# A nanobody on the sheet face of a ParE-like toxin domain

The binder covers a surface built from several strands and their neighbouring helices. Aromatic and aliphatic side chains occupy the middle, with a short serine- and glycine-containing loop to one side and charged groups around the edge. The target is a ParE-like toxin domain-containing protein from a Poribacteria bacterium, and the binder is a 121-residue nanobody.

Target sequence: MNNSQFEHIRNQKFITLLRKLPTHIQRRAAKQFQILQDHPLYPSLHFKKVSGLWSLRITDDYRALGYEENGTIIWFWIGKHDEYERRI

Starting nanobody: QVQLQESGGGLVQPGGSLRLSCAASGRTLNNALMSWFRQAPGKEREFVAVALPGNLFNFYADSVQGRFTVSRDDAKNTVYLQMNSLKPEDTAVYYCAIFLDLDDEDNYEYWGQGTQVTVSA

Folding the sequences together gives this model.
């Protein structure tokens, strides 16, 4: 079976985080999730599994994270990928 | 190279509590994304909880929300999973996993060897 064929759900925590981001990032996120649903292997998505979690590229600086449950990926976080890296 | 060692598992009665630890060696984990997963016999490994660096964001699978708490002690290079109100369906080998850089093209996966949690009367 094609393991790149998932249902995708953006949960309440994801939506809350998304609404705090600049409007242009919100629009880009919507576009990236539309592409993910239609063409999950599209290279610019950088849709990949990292240490058991799923990662999606929104922009050069922004990423989304999700976890897999029964053929669905539940997206629970979106933010700048360097926010936690730069805190060192 | 990073080595992860889980501990704190054991046999406990339903309703009981356990605290799992994941100690890291080889490098500091204060900038790492840390996750807990579990795997019951014959089932796929499933997500339990994640802590982003600095305890800035924690997230839990619905099945453990309200019962489990993930936390970090950067001074001890250790991440914890406090498990309360344990149920038989929580029985599994629990693994910690870390990721240091979401953009790392090598995508090295760092996993511990696991610690057994058994919840039975």
């Amino acid at each position: 079976m094609n393991n790149s064929q998932f249902e995708h759900i953006r949960n309440q925590k994801f939506i809350t985080l998304l609404r705090k981001l600049p409007t242009h990032i919100q629009r880009r996120a919507a576009k990236q999730f539309q592409i993910l649903q239609d063409h999950p292997l599209y290279p610019s998505l950088h849709f990949k599994k990292v240490s058991g979690l799923w990662s999606l590229r929104i922009t050069d600086d922004y990423r989304a994270l999700g976890y897999e449950e029964n053929g669905t990926i539940i997206w629970f976080w979106i933010g700048k990928h360097d926010e936690y890296e730069r805190r060192i | 190279q990073v080595q992860l060692q889980e501990s704190g598992g054991g046999l406990v009665q339903p309703g009981g509590s356990l605290r799992l630890s994941c100690a890291a060696s080889g490098r500091t984990l204060n900038n790492a994304l840390m996750s807990w997963f579990r795997q019951a016999p014959g089932k796929e490994r499933e997500f339990v909880a994640v802590a982003l660096p600095g305890n800035l964001f924690n997230f839990y699978a619905d099945s453990v929300q309200g019962r489990f708490t993930v936390s970090r002690d950067d001074a001890k290079n250790t991440v914890y999973l406090q498990m309360n109100s344990l149920k038989p369906e929580d029985t599994a080998v629990y693994y910690c996993a870390i990721f240091l850089d979401l953009d790392d093209e090598d995508n090295y996966e760092y996993w511990g060897q696991g610690t057994q949690v058994t919840v039975s009367a």

Numbering runs sequentially along each chain and follows no antibody convention. All structures and binding effects described here are computed rather than measured.

At the outset, the binder's CDR2 lies over target F76 and W77. Its CDR3 runs from the target's S51 loop to R63 and H81, while framework residues F37, F47 and W111 cover the region around target G52 and L53. Each variant makes one replacement in the running best, which is initially the starting nanobody.

## Loop bases and the rim

The first variant, Y110F, removes the hydroxyl from a CDR3 tyrosine that only grazes target S51. With this replacement, predicted engagement with the target is essentially preserved. The phenylalanine grazes the same residue, binder N31 gains contact with target E85, and binder E109 hydrogen-bonds to the backbone of target S51. The hydroxyl appears dispensable, and the running best is unchanged.

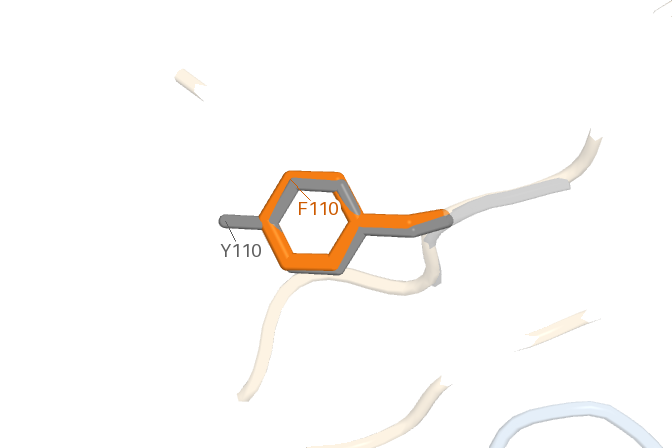
Y110F, with no target residue near enough to draw; close-ups show the old side chain in gray, the new one in orange and target residues in blue. Each close-up shows one of several predicted models, with close polar atoms joined by dashes; the text goes by what most predictions agree on, which may be fewer bonds.

S35G strips the side chain from a CDR1 serine that has no persistent contact with the target. The replacement is predicted to weaken binding, and the model no longer settles on a reliable pose. Lost contacts cannot explain this. The serine may instead support the nanobody's own structure beneath the binding loops, and it is retained.

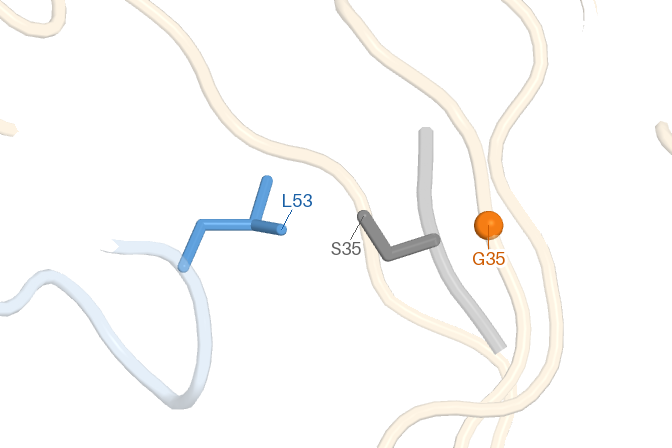
S35G, shown with target L53.

L56I moves the branch point of a CDR2 side chain that rests against target R87. Binding holds roughly steady in the model. The isoleucine leaves R87 and just brushes target E83, while binder N31 and L52 pick up target E85 and Y84, respectively. This edge position seems to tolerate either shape, and leucine stays.

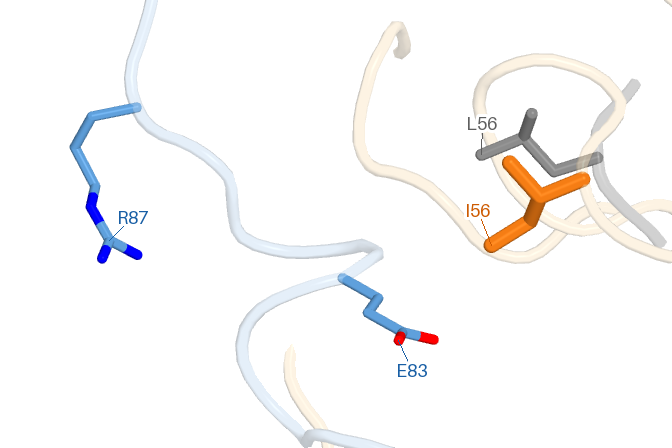
L56I, shown with target E83 and R87.

## Around target W77 and the S51 loop

L52R puts a long, positively charged side chain in place of a CDR2 leucine that lies against target W77. Predicted engagement is severely impaired, and no dependable pose emerges. Arginine can stack on tryptophan, but here its charge would probably have to shed water without finding a compensating partner. The variant is set aside.

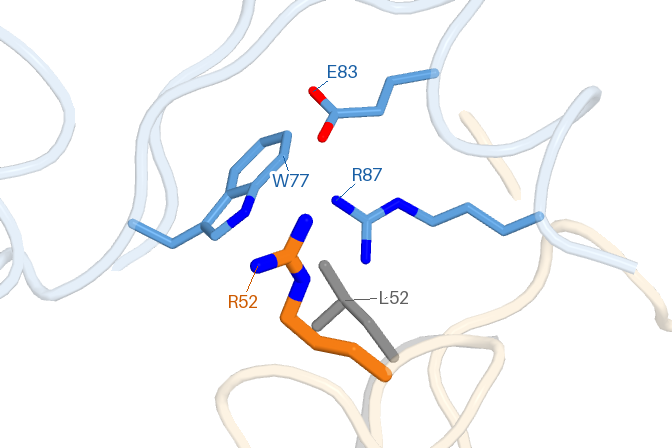
L52R, shown with target W77, E83 and R87.

S35K gives a lysine to the CDR1 position whose serine makes no lasting target contact. The calculation predicts much weaker binding and leaves the binder's placement uncertain. Together with the glycine result, this suggests a confined site suited to a small polar group: glycine supplies too little, and lysine too much bulk and charge. Serine remains.

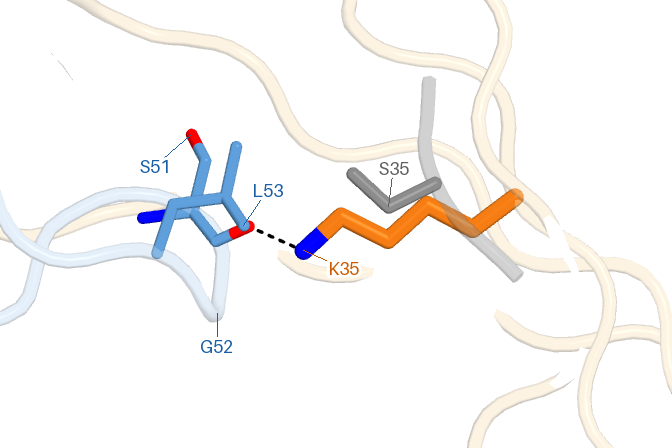
S35K, shown with target S51, G52 and L53.

E109H exchanges a CDR3 glutamate that sits against target S51 for histidine. Modelled binding drops. The histidine still touches S51, and binder L102 even gains contact with target V50, so the contacts offer no clear explanation. The ring may be a poorer partner for the loop's polar groups than a flexible carboxylate, and glutamate is kept.

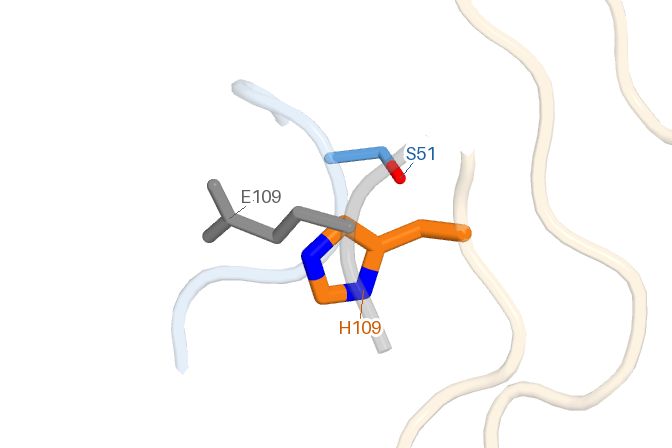
E109H, shown with target S51.

N30S shortens a CDR1 asparagine that only just reaches target I88. The variant is expected to engage the target about as well as the running best. Serine makes no regular target contact, while binder E109 forms a hydrogen bond to the backbone of target S51. The glancing contact evidently contributes little, and the replacement is not adopted.

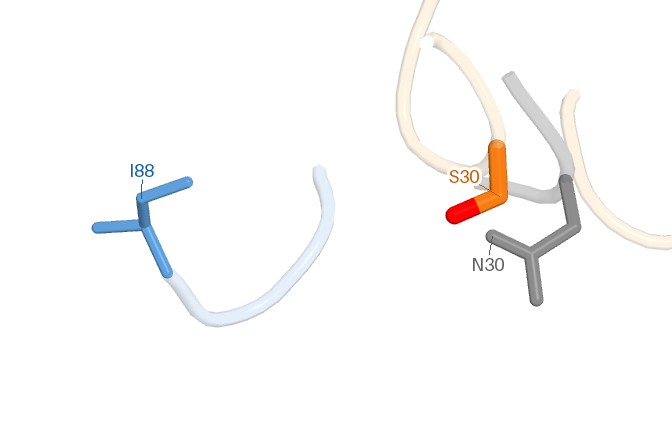
N30S, shown with target I88.

I98V trims a CDR3 residue whose backbone hydrogen-bonds to target S51. The computed effect on binding is negligible. Valine keeps that bond, and binder E109 again bonds to the target's S51 backbone. A main-chain interaction can plausibly survive such a trim, since both residues are β-branched and favor similar conformations. Isoleucine stays.

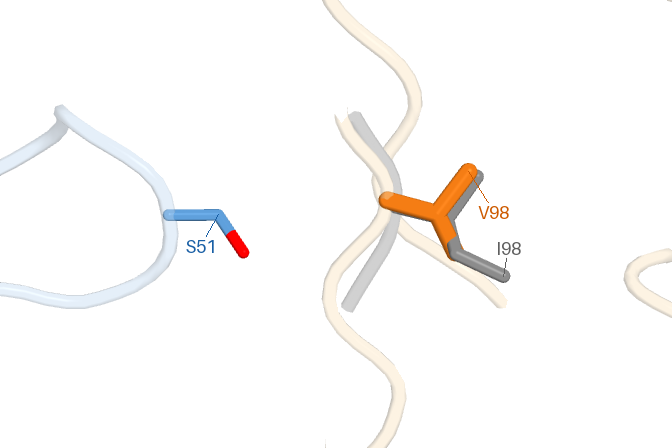
I98V, shown with target S51.

## CDR2 and CDR3 across the sheet

L52Y replaces the CDR2 leucine next to target W77 with a hydroxyl-bearing aromatic ring. Binding falls sharply in the model, which finds no convincing pose. As with arginine, a long side chain with a polar tip may be hard to accommodate against this nonpolar patch. The running best is unchanged.

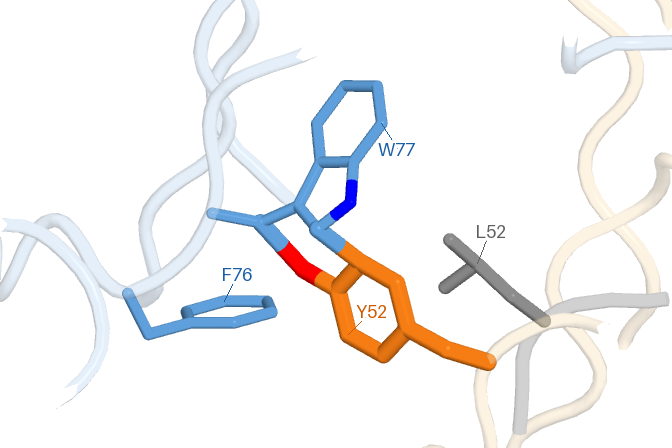
L52Y, shown with target F76 and W77.

L52F offers an unsubstituted ring in place of the same leucine against target W77. Predicted engagement is greatly enhanced, and this variant becomes the running best. The phenylalanine keeps the W77 contact, and binder F99 now reaches target L53 and L65, although binder D103 comes near the like-charged target E85.

The likely reading is that the ring fills the site more fully than leucine and helps seat CDR3. Tyrosine differs only by its hydroxyl, so the site seems to accept added nonpolar volume but not a polar extension, which also fits the arginine result.

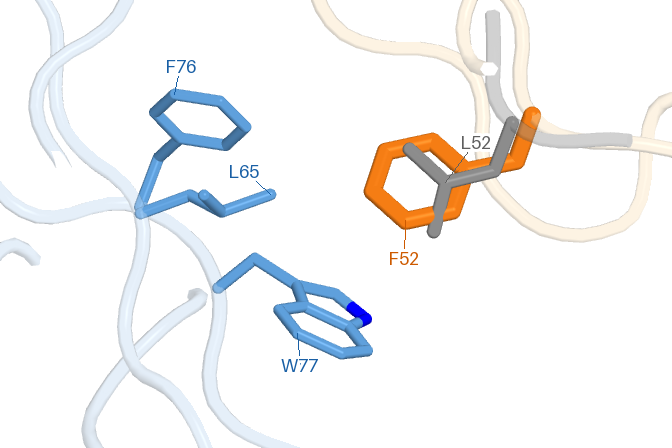
L52F, shown with target L65, F76 and W77.

F99M, made with F52 now in place, substitutes a flexible chain for the CDR3 ring that covers target V50, L53 and L65. It is predicted to weaken binding greatly, and the pose becomes unreliable. Methionine is also hydrophobic, so the patch probably needs the breadth and rigidity of the ring as well. Phenylalanine is retained.

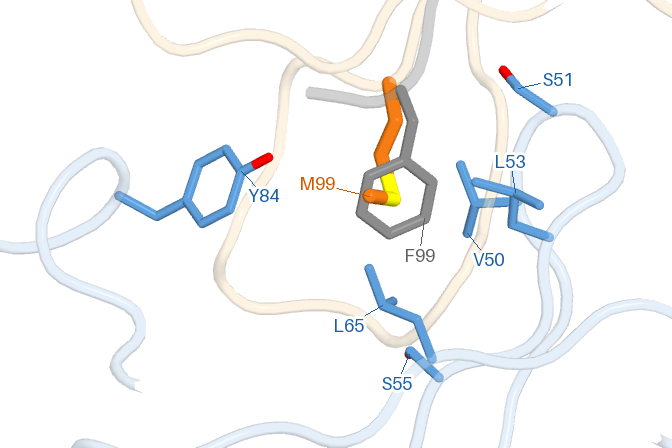
F99M, with the variant laid onto the earlier design's pose beside target V50, S51, L53, S55, L65 and Y84.

F57D places a carboxylate where a CDR2 ring meets target L17, F76 and W77. Predicted binding declines. The aspartate holds no consistent target contact, binder F59 gives up target Y67 and gains W77, and binder D103 is no longer close to target E85. A short, charged group presumably cannot cover the hydrophobic surface that the ring did, and the variant is dropped.

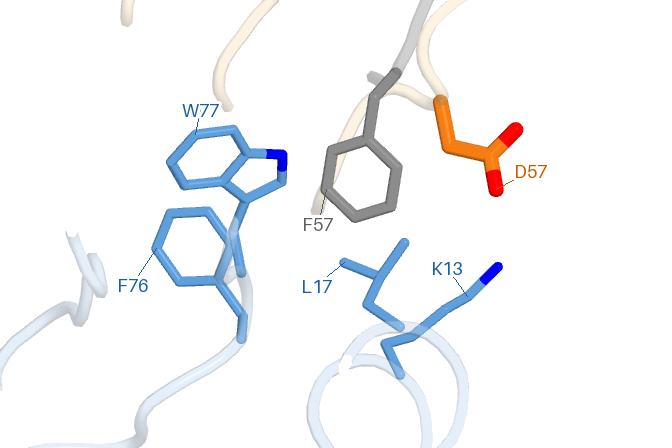
F57D, shown with target K13, L17, F76 and W77.

A97S adds a hydroxyl to a CDR3 alanine that lightly touches target S51. Engagement is expected to remain about the same. The serine hydrogen-bonds to the backbone of S51, but the salt bridge between binder D103 and target R63 disappears. Gain and loss may offset one another, or both may be minor. Alanine stays.

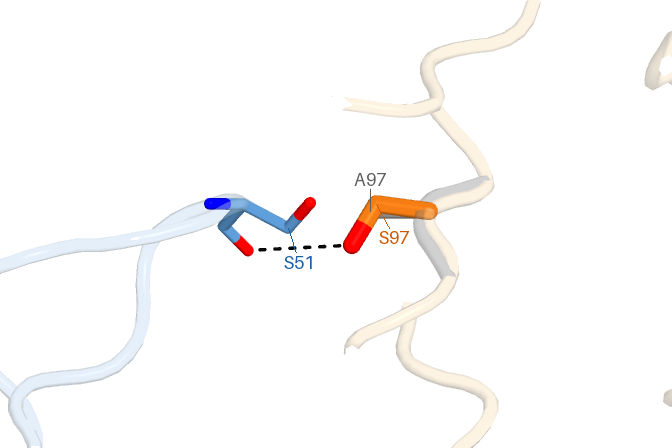
A97S, shown with target S51.

F99D introduces an acid in place of the CDR3 phenylalanine lying on target V50, L53 and L65. The prediction is for far weaker binding, with no trustworthy pose. Like methionine, aspartate lacks the broad ring that seems to matter here, and it also brings a charge to a nonpolar patch. The running best keeps F99.

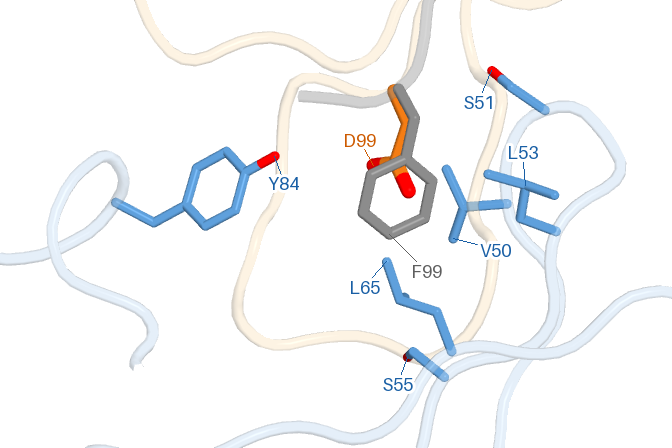
F99D, with the variant laid onto the earlier design's pose beside target V50, S51, L53, S55, L65 and Y84.

## The middle of CDR3

D101F exchanges an aspartate that rests on target Y84 for phenylalanine. Binding rises in the model, and the variant becomes the running best, carrying F52 with it. The new ring keeps Y84 and extends to target R63, L65, W77 and H81. It probably fills a recess lined by rings and aliphatic groups that aspartate covered poorly. The replacement also removes a negative charge that lay near target E85 in the starting design, though the two effects cannot be separated.

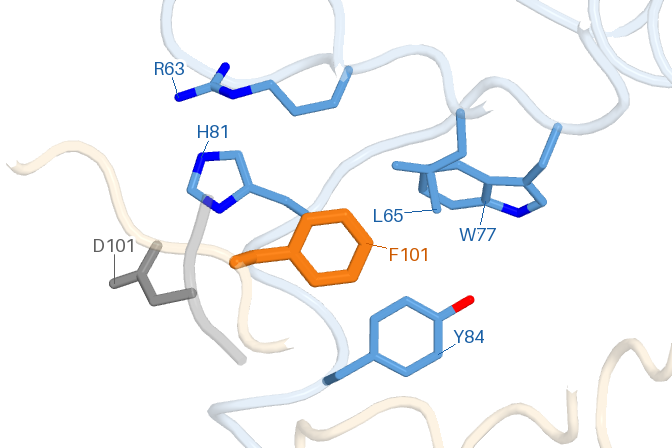
D101F, shown with target R63, L65, W77, H81 and Y84.

D106L makes a hydrophobic residue of a CDR3 aspartate that has no sustained target contact. Predicted engagement is largely preserved. The leucine finds no regular partner either. Elsewhere, binder A61 gains target Y67, while binder N31 loses target E85 and binder F52 loses target Y84. Hydrophobicity seems to offer little without a surface to cover, and aspartate is kept.

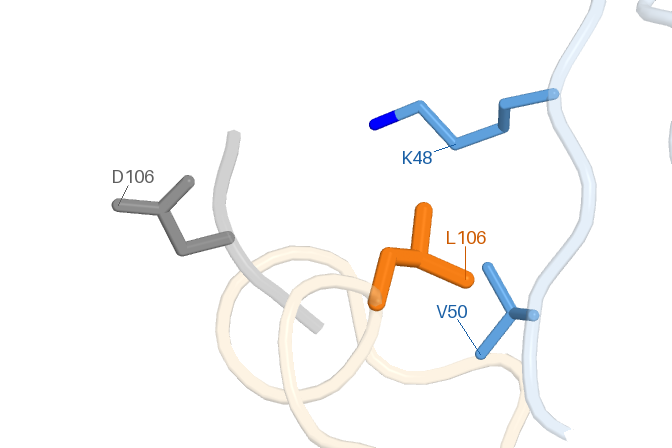
D106L, with the old binder laid onto the new pose beside target K48 and V50.

## The assembled interface

The best design overall is L52F+D101F. It has a confidently modelled interface and is predicted to bind far better than the starting nanobody.

Final nanobody: QVQLQESGGGLVQPGGSLRLSCAASGRTLNNALMSWFRQAPGKEREFVAVAFPGNLFNFYADSVQGRFTVSRDDAKNTVYLQMNSLKPEDTAVYYCAIFLFLDDEDNYEYWGQGTQVTVSA

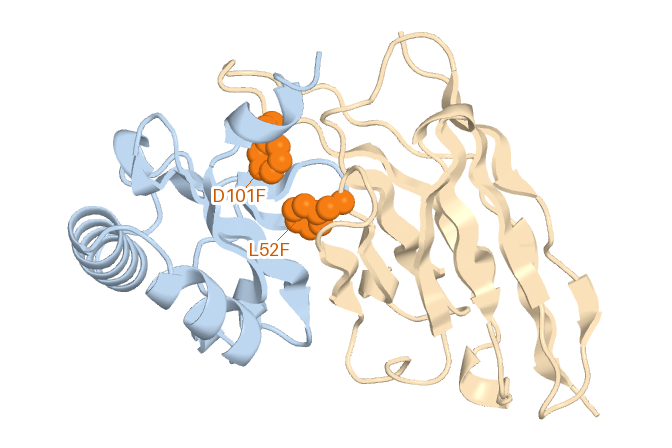
The final complex, with the target in pale blue, the binder in pale orange and the replaced side chains as orange spheres.

## What this target wants from a binder

The predictions favor a cluster of phenylalanines over the target's sheet and adjoining helices. Binder F52 meets target F76, W77 and Y84, while binder F101 sits among target R63, L65, W77, H81 and Y84. Binder F99 covers target V50, L53, S55 and L65, and binder F57 spans target K13, L17, F76 and W77. Binder F37, F47, F59 and W111 extend this aromatic surface, although their individual contributions are untested.

Polar contacts border the cluster. The target's S51 hydrogen-bonds with binder I98, E109 and Y110, binder D103 pairs with target R63, and binder N31 bonds to target E85. The model prefers glutamate to histidine at binder position 109, and serine to glycine or lysine at position 35.

The changes to avoid, on these predictions, are a polar or charged tip at binder position 52, an acid at 57, and loss of the ring at 99, even to methionine. The replacements tried at binder positions 30, 56, 97, 98, 106 and 110 make little computed difference. The modelled gains come from placing a nonpolar ring where the target offers a matching surface.